Shaping a nanobody against a RelE/ParE family toxin

A tyrosine on a helical stretch of the target offered a binder three things at once: a ring to lie against, a hydroxyl for hydrogen bonding and a backbone within reach. The target was a RelE/ParE family toxin from a type II toxin-antitoxin system of Bacteroidota, and the binder was a nanobody. All structures and effects described here were computed by comparing predicted complexes, and none was measured.

Target sequence: MRNYYFSRKALSDISKIYEYTYLQWSESQADKYYKLLINYCILISKNPHLGKKYDKIIPGLLGYHTKHHIIFYNIINENKIEIIRILGREMDLKNRLKKDNL

Starting nanobody: QVQLQESGGGLVQSGGSLRLSCAASRNIYAFIAIGWYRQAPGNQRELVASITFSGKTNYVDSVKGRFTISRDIAENTVYLQMNSLNPEDTAVYYCKGHIIISGLLYPYWGKGTQVTVSS

In silico complex, binder last:
């Protein structure tokens, strides 16, 4: 029973976040942060309208802001979301999101 | 079933070399990271070296320049080449990998292989 799933690019995003944390800090910190991001994904799947609207970039796109990252997602149906991207807050979000569409 | 199987341990004289192998039951690109850990009697298990899915490597200071982690994608195997061994390298060596299954991160440990370095 999965209320969310990762797009291919979102899976790559979270994997790179894990790798960065693993190399810069520790395996323990990488495990903890990965679990935190997963817990946010679970929270969003139960409360899909928590995110800010990003309709000006991509119609229907939502973004849930955390301390270090924004979890971008679409609502698929009543109880299912797709995690589109997980991007750092300081990144050029418009170009990162639109660049993948082209 | 995800499985990791170590081999290549044994008894070696100080200054000698061994190559450990960690064979994975899945494509090693499925693992975010695969690492070698060791545990000497009375000590905590400690990281020795690791390799990430992108091929980046990391080593603890005590083995830098002596140990090399590498991988063979076609054989689904991660290696630890251990050179200039000394008695303080004596330990059980474990392979550990992390894999994502259905969006969840799972750790997997091998059973370990004994490395004994005599003076």

Residues were numbered sequentially along each chain, without an antibody numbering scheme. The tyrosine was the target's Y22, met at the start by the binder's A33 and S50. In CDR1, I32 lay against target Y18. In CDR2, T52 and S54 hydrogen bonded to target E19, F53 covered target S15, K16 and E19, and K56 leaned on target L23. The framework's Y37 joined K96 and H98 of CDR3 around target E27, while the rest of CDR3 reached toward target Y34 and R2. Each step made one or two replacements in the working design, meaning the best design so far.

With S102G in place, the binder was predicted to match the working design. The CDR3 serine had only grazed target R2, whereas the glycine hydrogen bonded to it through its backbone. That bond brought no evident advantage, and the serine stayed.

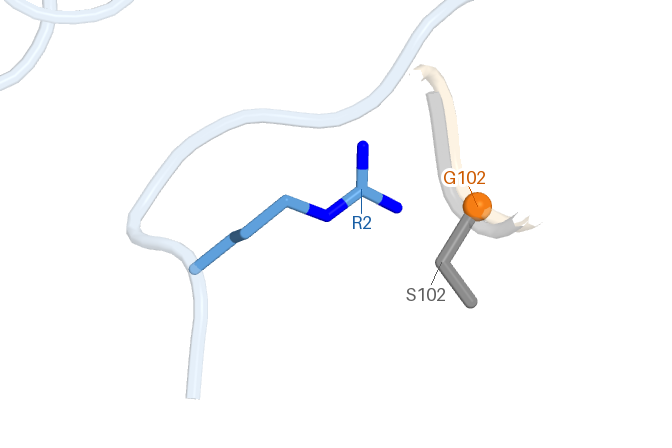
S102G beside target R2, with the old side chain gray, the new one orange and target residues blue. These views use one predicted model apiece and draw its polar contacts as dashes; only those that persist from model to model count as bonds in the text.

For I101D, predicted affinity was similar to that of the working design. Neither residue held a lasting contact with the target from this CDR3 position, which may explain why a charge was tolerated. Elsewhere, binder I32 gained target S15 and binder F53 lost target K16. The replacement was not kept.

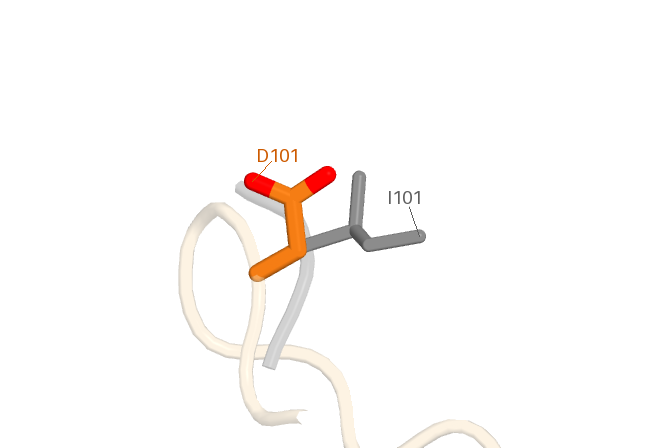
I101D, with no target residue near enough to be drawn.

By the model's reckoning, K96Y/G103L was as good a binder as the working design. Tyrosine at CDR3 position 96 gave up the salt bridge to target E27 and simply rested against it. Leucine at 103 kept the backbone hydrogen bond to target Y34 and reached the strand residues Y4 and F6. A gain might have offset a loss, but the effects could not be separated, and neither replacement was retained.

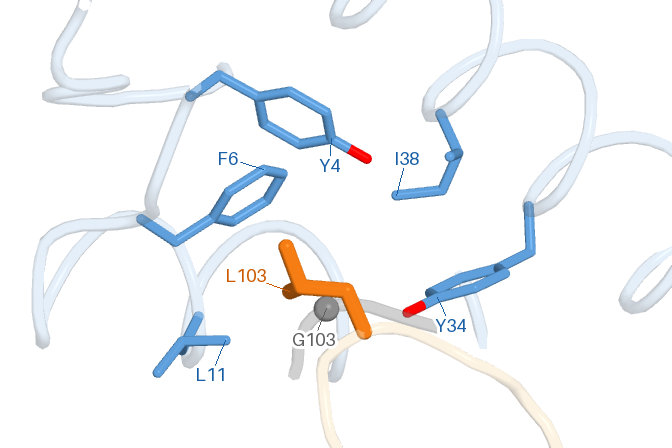
G103L among target Y4, F6, L11, Y34 and I38.

Modelled with the target, S54D/L104G seemed a far weaker binder. S54 in CDR2 had hydrogen bonded to target E19, and L104 in CDR3 had lain against target R2. The variant could not be placed reliably, so its contacts were unknown. An aspartate could have repelled E19 and a glycine could have loosened CDR3, but neither was tested alone. Both were dropped.

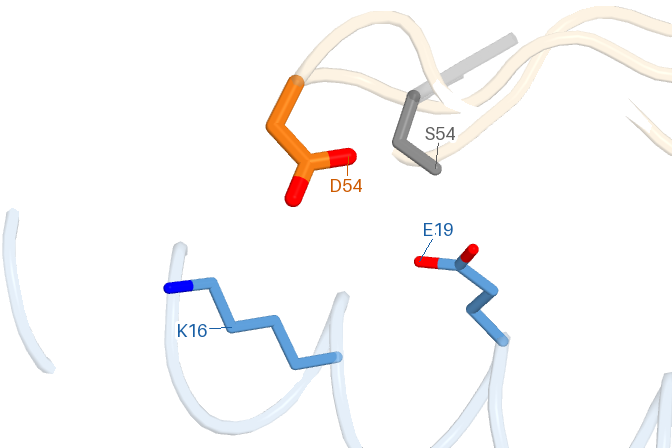
S54D near target K16 and E19.

The next step, L104I, left the binder level with the working design in the prediction. The branched isomer only brushed target R2 and Y34, suggesting that the leucine's closer fit against R2 mattered little. Leucine remained.

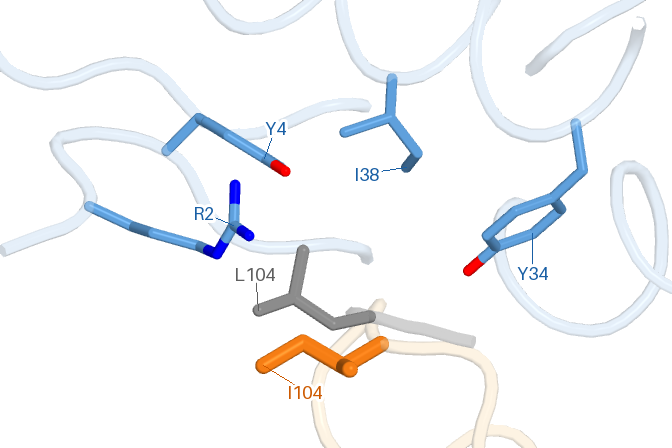
L104I with target R2, Y4, Y34 and I38.

Predicted affinity for S54F/I100M was far lower than for the working design. Phenylalanine removed the hydroxyl that had bonded to target E19, and methionine replaced a CDR3 isoleucine that had touched target L11 and Y34. No trustworthy complex emerged, and this step alone could not assign the loss to either replacement. The pair was discarded.

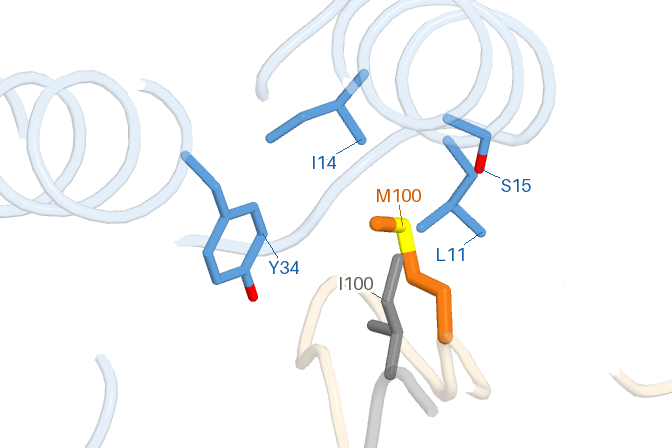
I100M with target L11, I14, S15 and Y34.

The model judged T52V about as good a binder as the working design. Valine has nearly the shape of threonine without its hydroxyl, so it lost the hydrogen bond to target E19 but still fitted against E19 and L23, and added Y22. Binder F53 traded its packing against target K16 and E19 for a backbone hydrogen bond to E19. Shape appeared to count for more than the hydroxyl at this CDR2 position, and threonine stayed.

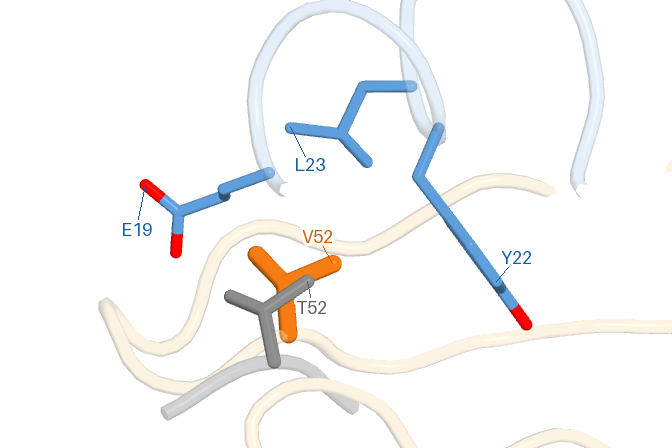
T52V against target E19, Y22 and L23.

In the modelled complex, S54R seemed no different as a binder. The arginine exchanged the serine's hydrogen bond for a salt bridge with target E19 and lay along both E19 and K16. It also put its positive charge close to that of K16, which may have cancelled any benefit. It was not adopted.

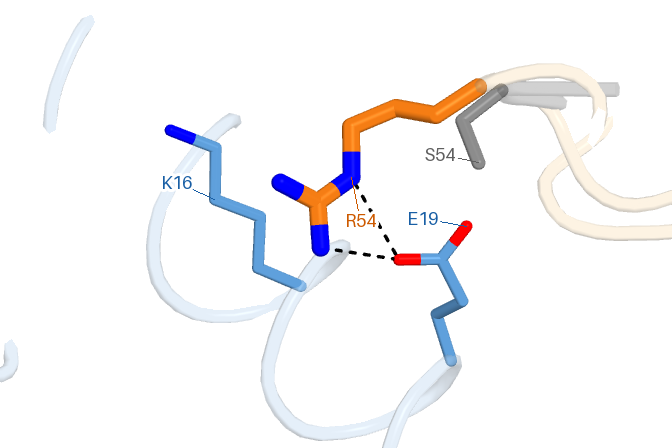
S54R near target K16 and E19.

With A33V in place, the binder was predicted to outperform the working design. The CDR1 alanine had touched only target Y22, while valine spanned both Y18 and Y22. Binder H98 also gained packing and a hydrogen bond with Y18, and binder I32 reached target S15. Two extra methyl groups probably filled space beside the aromatic rings. A33V entered the working design.

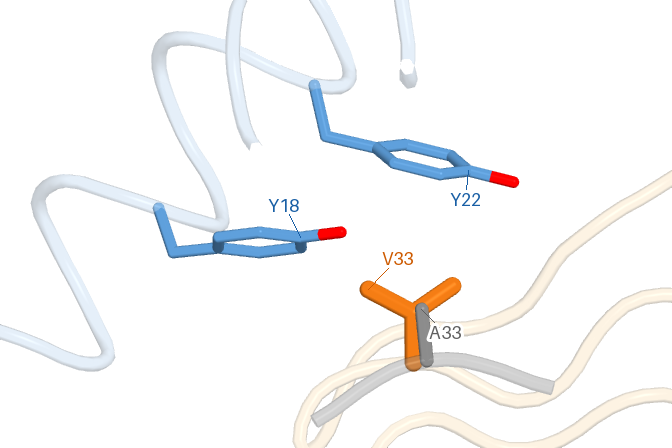
A33V beside target Y18 and Y22.

For N58K/G103A, predicted affinity was higher than for the working design. The CDR2 asparagine had scarcely reached target L23, but the longer lysine hydrogen bonded to the backbone of target Y22. Alanine at 103 preserved the backbone bond to target Y34 and added contact with F6. The starting design's hydrogen bond from binder S50 to Y22 also showed up again. Either replacement could have helped, and both were carried forward.

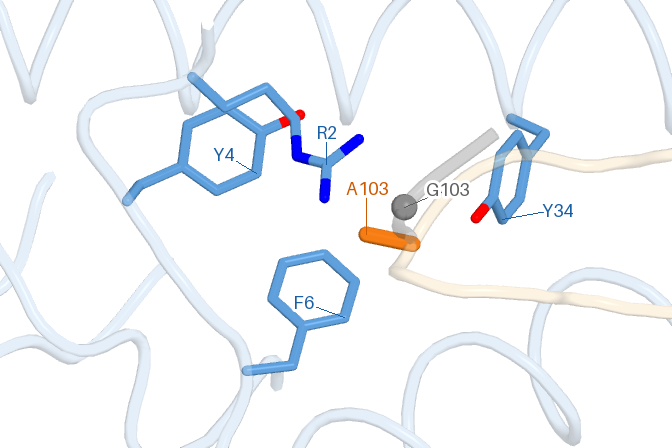
G103A with target R2, Y4, F6 and Y34.

By the model's estimate, S54I was a far weaker binder than the working design. Isoleucine still touched target E19 but could not hydrogen bond to it. Binder F53 lost target S15 and K16, and binder S50 lost its bond to Y22, while binder I32 and I100 picked up E19 and S15 respectively. Since serine and arginine had both served here, position 54 probably needed a polar partner for the glutamate. Serine was retained.

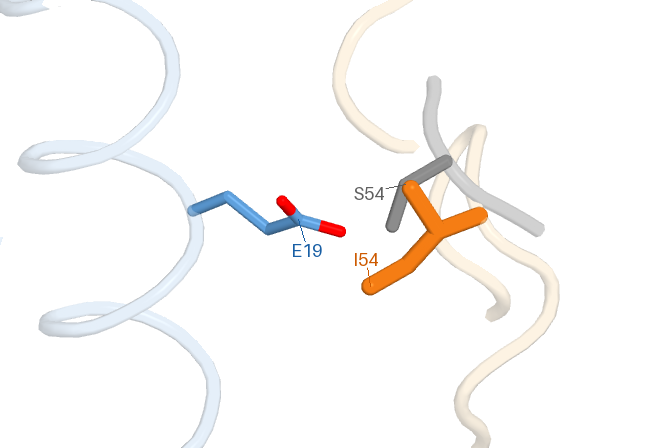
S54I next to target E19.

Modelled on the updated working design, I101D again seemed no different as a binder. The position still made no lasting target contact. Binder K58 settled against target Y22 and binder I100 let go of target L11, with no clear net effect. Isoleucine stayed.

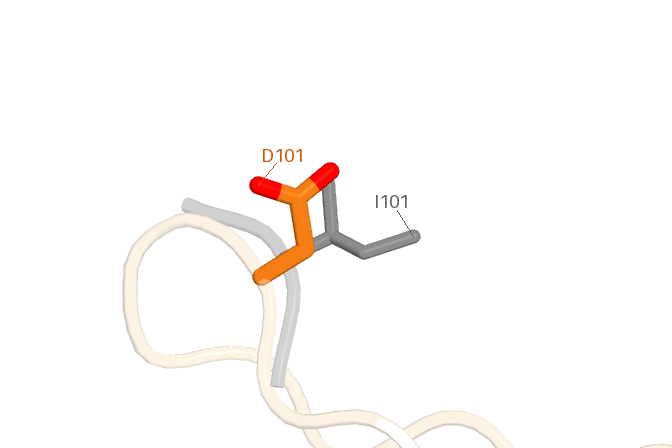
I101D, shown without target residues because none lay close enough.

Carrying I32P/H98Y, the binder was predicted to fall far short of the working design. I32 had rested on target Y18, and H98 had touched and hydrogen bonded to both Y18 and E27. The model found no dependable arrangement for the variant. Proline might have distorted CDR1, or tyrosine might have crowded position 98, but the causes remained entangled. Neither was kept.

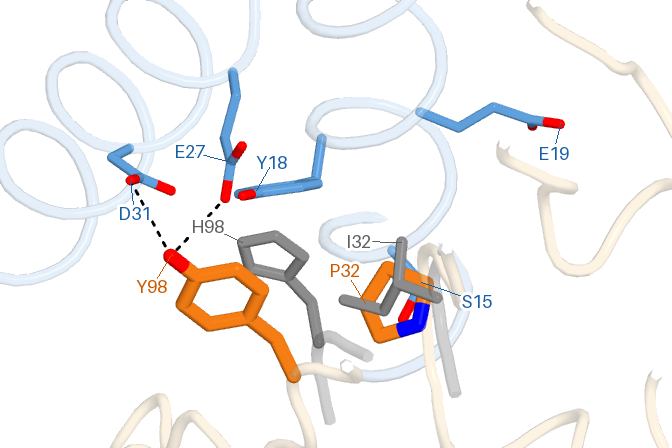
I32P and H98Y with target S15, Y18, E19, E27 and D31.

S102G, tried on this later background, had a predicted affinity similar to the working design's. This time the serine held the backbone hydrogen bond to target R2 and the glycine had no lasting contact. The bond had now come and gone without consequence, so it looked peripheral. Serine stayed again.

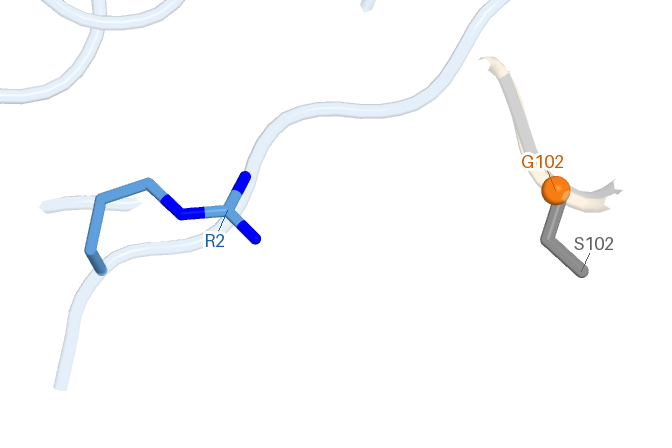
S102G near target R2.

As the model saw it, I100M alone bound as well as the working design. Methionine kept target Y34 and swapped L11 for I14, and binder L105 gained a backbone hydrogen bond to Y34. Either hydrophobic side chain appeared to suit the spot. This pointed to S54F as the likelier cause of the predicted loss with S54F/I100M, although the background had since changed. Isoleucine remained.

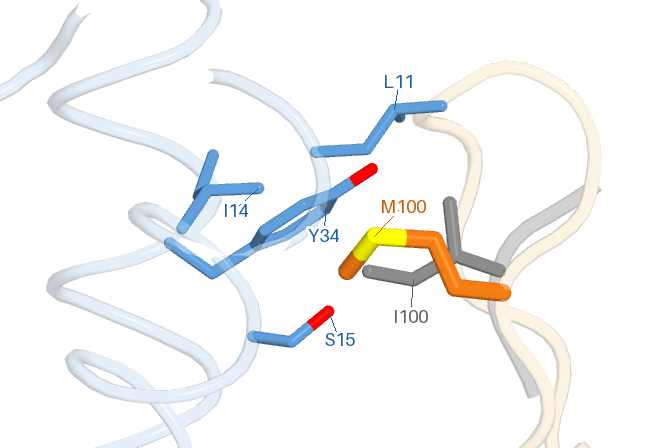
I100M among target L11, I14, S15 and Y34.

Modelled in complex with the target, H98T seemed a stronger binder. The histidine's packing and hydrogen bonds with target Y18 and E27 disappeared, and threonine only skimmed E27. Binder K58 gained contact with the target's Y22, while binder I100 lost target L11. These contacts did not explain the improvement, though a smaller side chain may have eased crowding. H98T joined the working design.

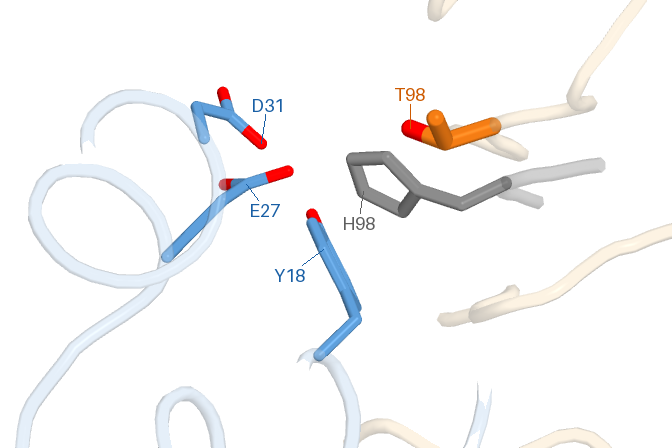
H98T with target Y18, E27 and D31.

With L105H in place, the binder was predicted to underperform the working design. This CDR3 leucine had nestled against target Y18, D31 and Y34. Histidine kept the last two but lost Y18, and a new backbone hydrogen bond from binder L104 to Y34 did not make up the difference. A polar ring probably fitted less well between the tyrosines. Leucine was kept.

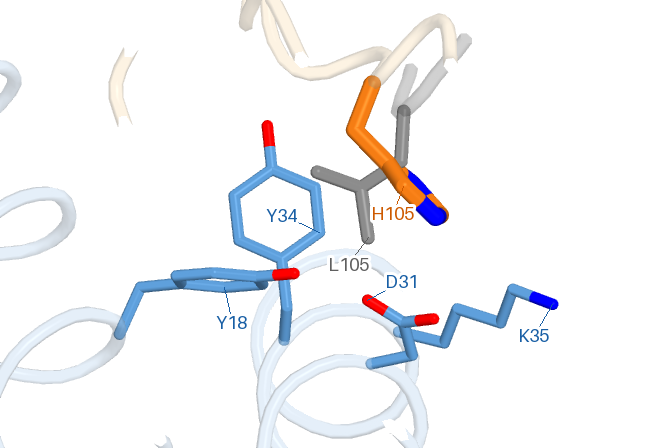
L105H with target Y18, D31, Y34 and K35.

For L105Y, predicted affinity was lower than for the working design. Tyrosine kept target Y18 and D31 and hydrogen bonded to D31, but lost Y34. Binder I100 gained Y18, and binder L104 again bonded to Y34 through its backbone. Each ring tried at 105 had lost one of the two target tyrosines, suggesting that leucine's value lay in touching both. It remained in place.

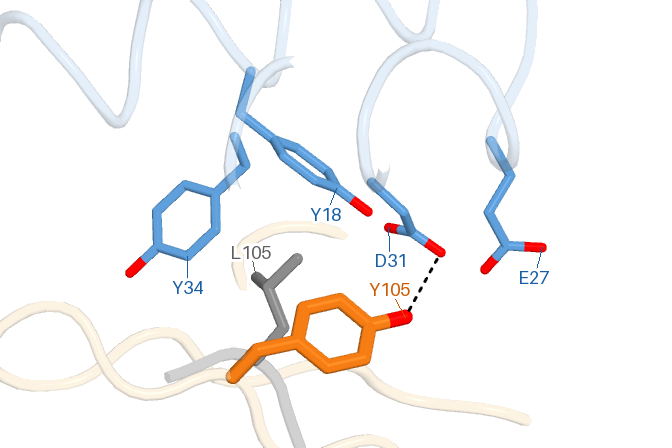
L105Y with target Y18, E27, D31 and Y34.

By the model's reckoning, T52R was a far weaker binder than the working design. Threonine had sat against target E19 and L23 and hydrogen bonded to E19, and the arginine variant gave no credible complex. Because valine had been tolerated, bulk or charge was a likelier cause than the missing hydroxyl. The replacement was discarded.

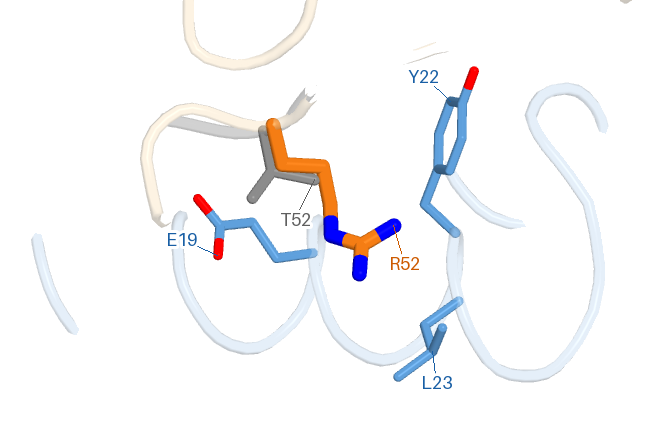
T52R near target E19, Y22 and L23.

The best design overall was A33V/N58K/H98T/G103A. It was predicted to bind far better than the starting nanobody, with a confidently modelled interface.

Final nanobody: QVQLQESGGGLVQSGGSLRLSCAASRNIYAFIVIGWYRQAPGNQRELVASITFSGKTKYVDSVKGRFTISRDIAENTVYLQMNSLNPEDTAVYYCKGTIIISALLYPYWGKGTQVTVSS

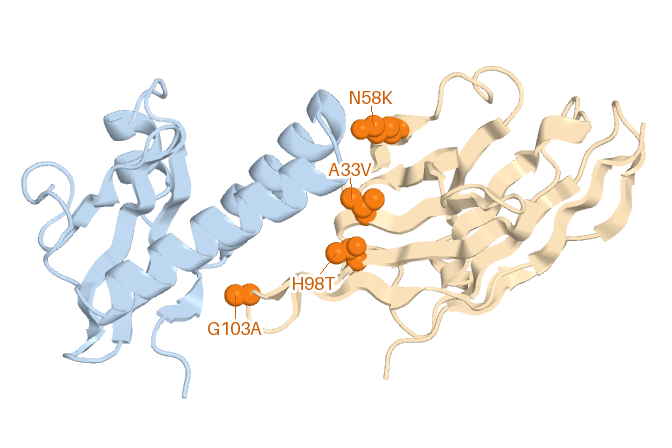
The whole final complex, with the target pale blue, the binder pale orange and the side chains that differ from the start as orange spheres.

Taken together, the predictions favored close nonpolar contact with the target's tyrosines Y18, Y22 and Y34. On the binder, that meant valine at 33 spanning Y18 and Y22, leucine at 105 spanning Y18 and Y34, and isoleucine or methionine at 100. Lysine at 58, reaching the backbone of Y22, and alanine at 103, touching Y34 through its backbone, were favored as a pair. Binder I32, S50, F53 and K56 completed the cover of the helix, though none was varied alone.

Around target E19, the predictions favored a compact threonine or valine at binder position 52 and a hydrogen bond donor, serine or arginine, at 54. Target E27 kept binder Y37 and K96 as partners, with threonine preferred to histidine at neighboring position 98. Positions 101, 102 and 104 tolerated the single replacements tried. The choices to avoid, as predicted, were a hydrophobic side chain at 54, arginine at 52, histidine or tyrosine at 105, and the combinations S54D/L104G and I32P/H98Y.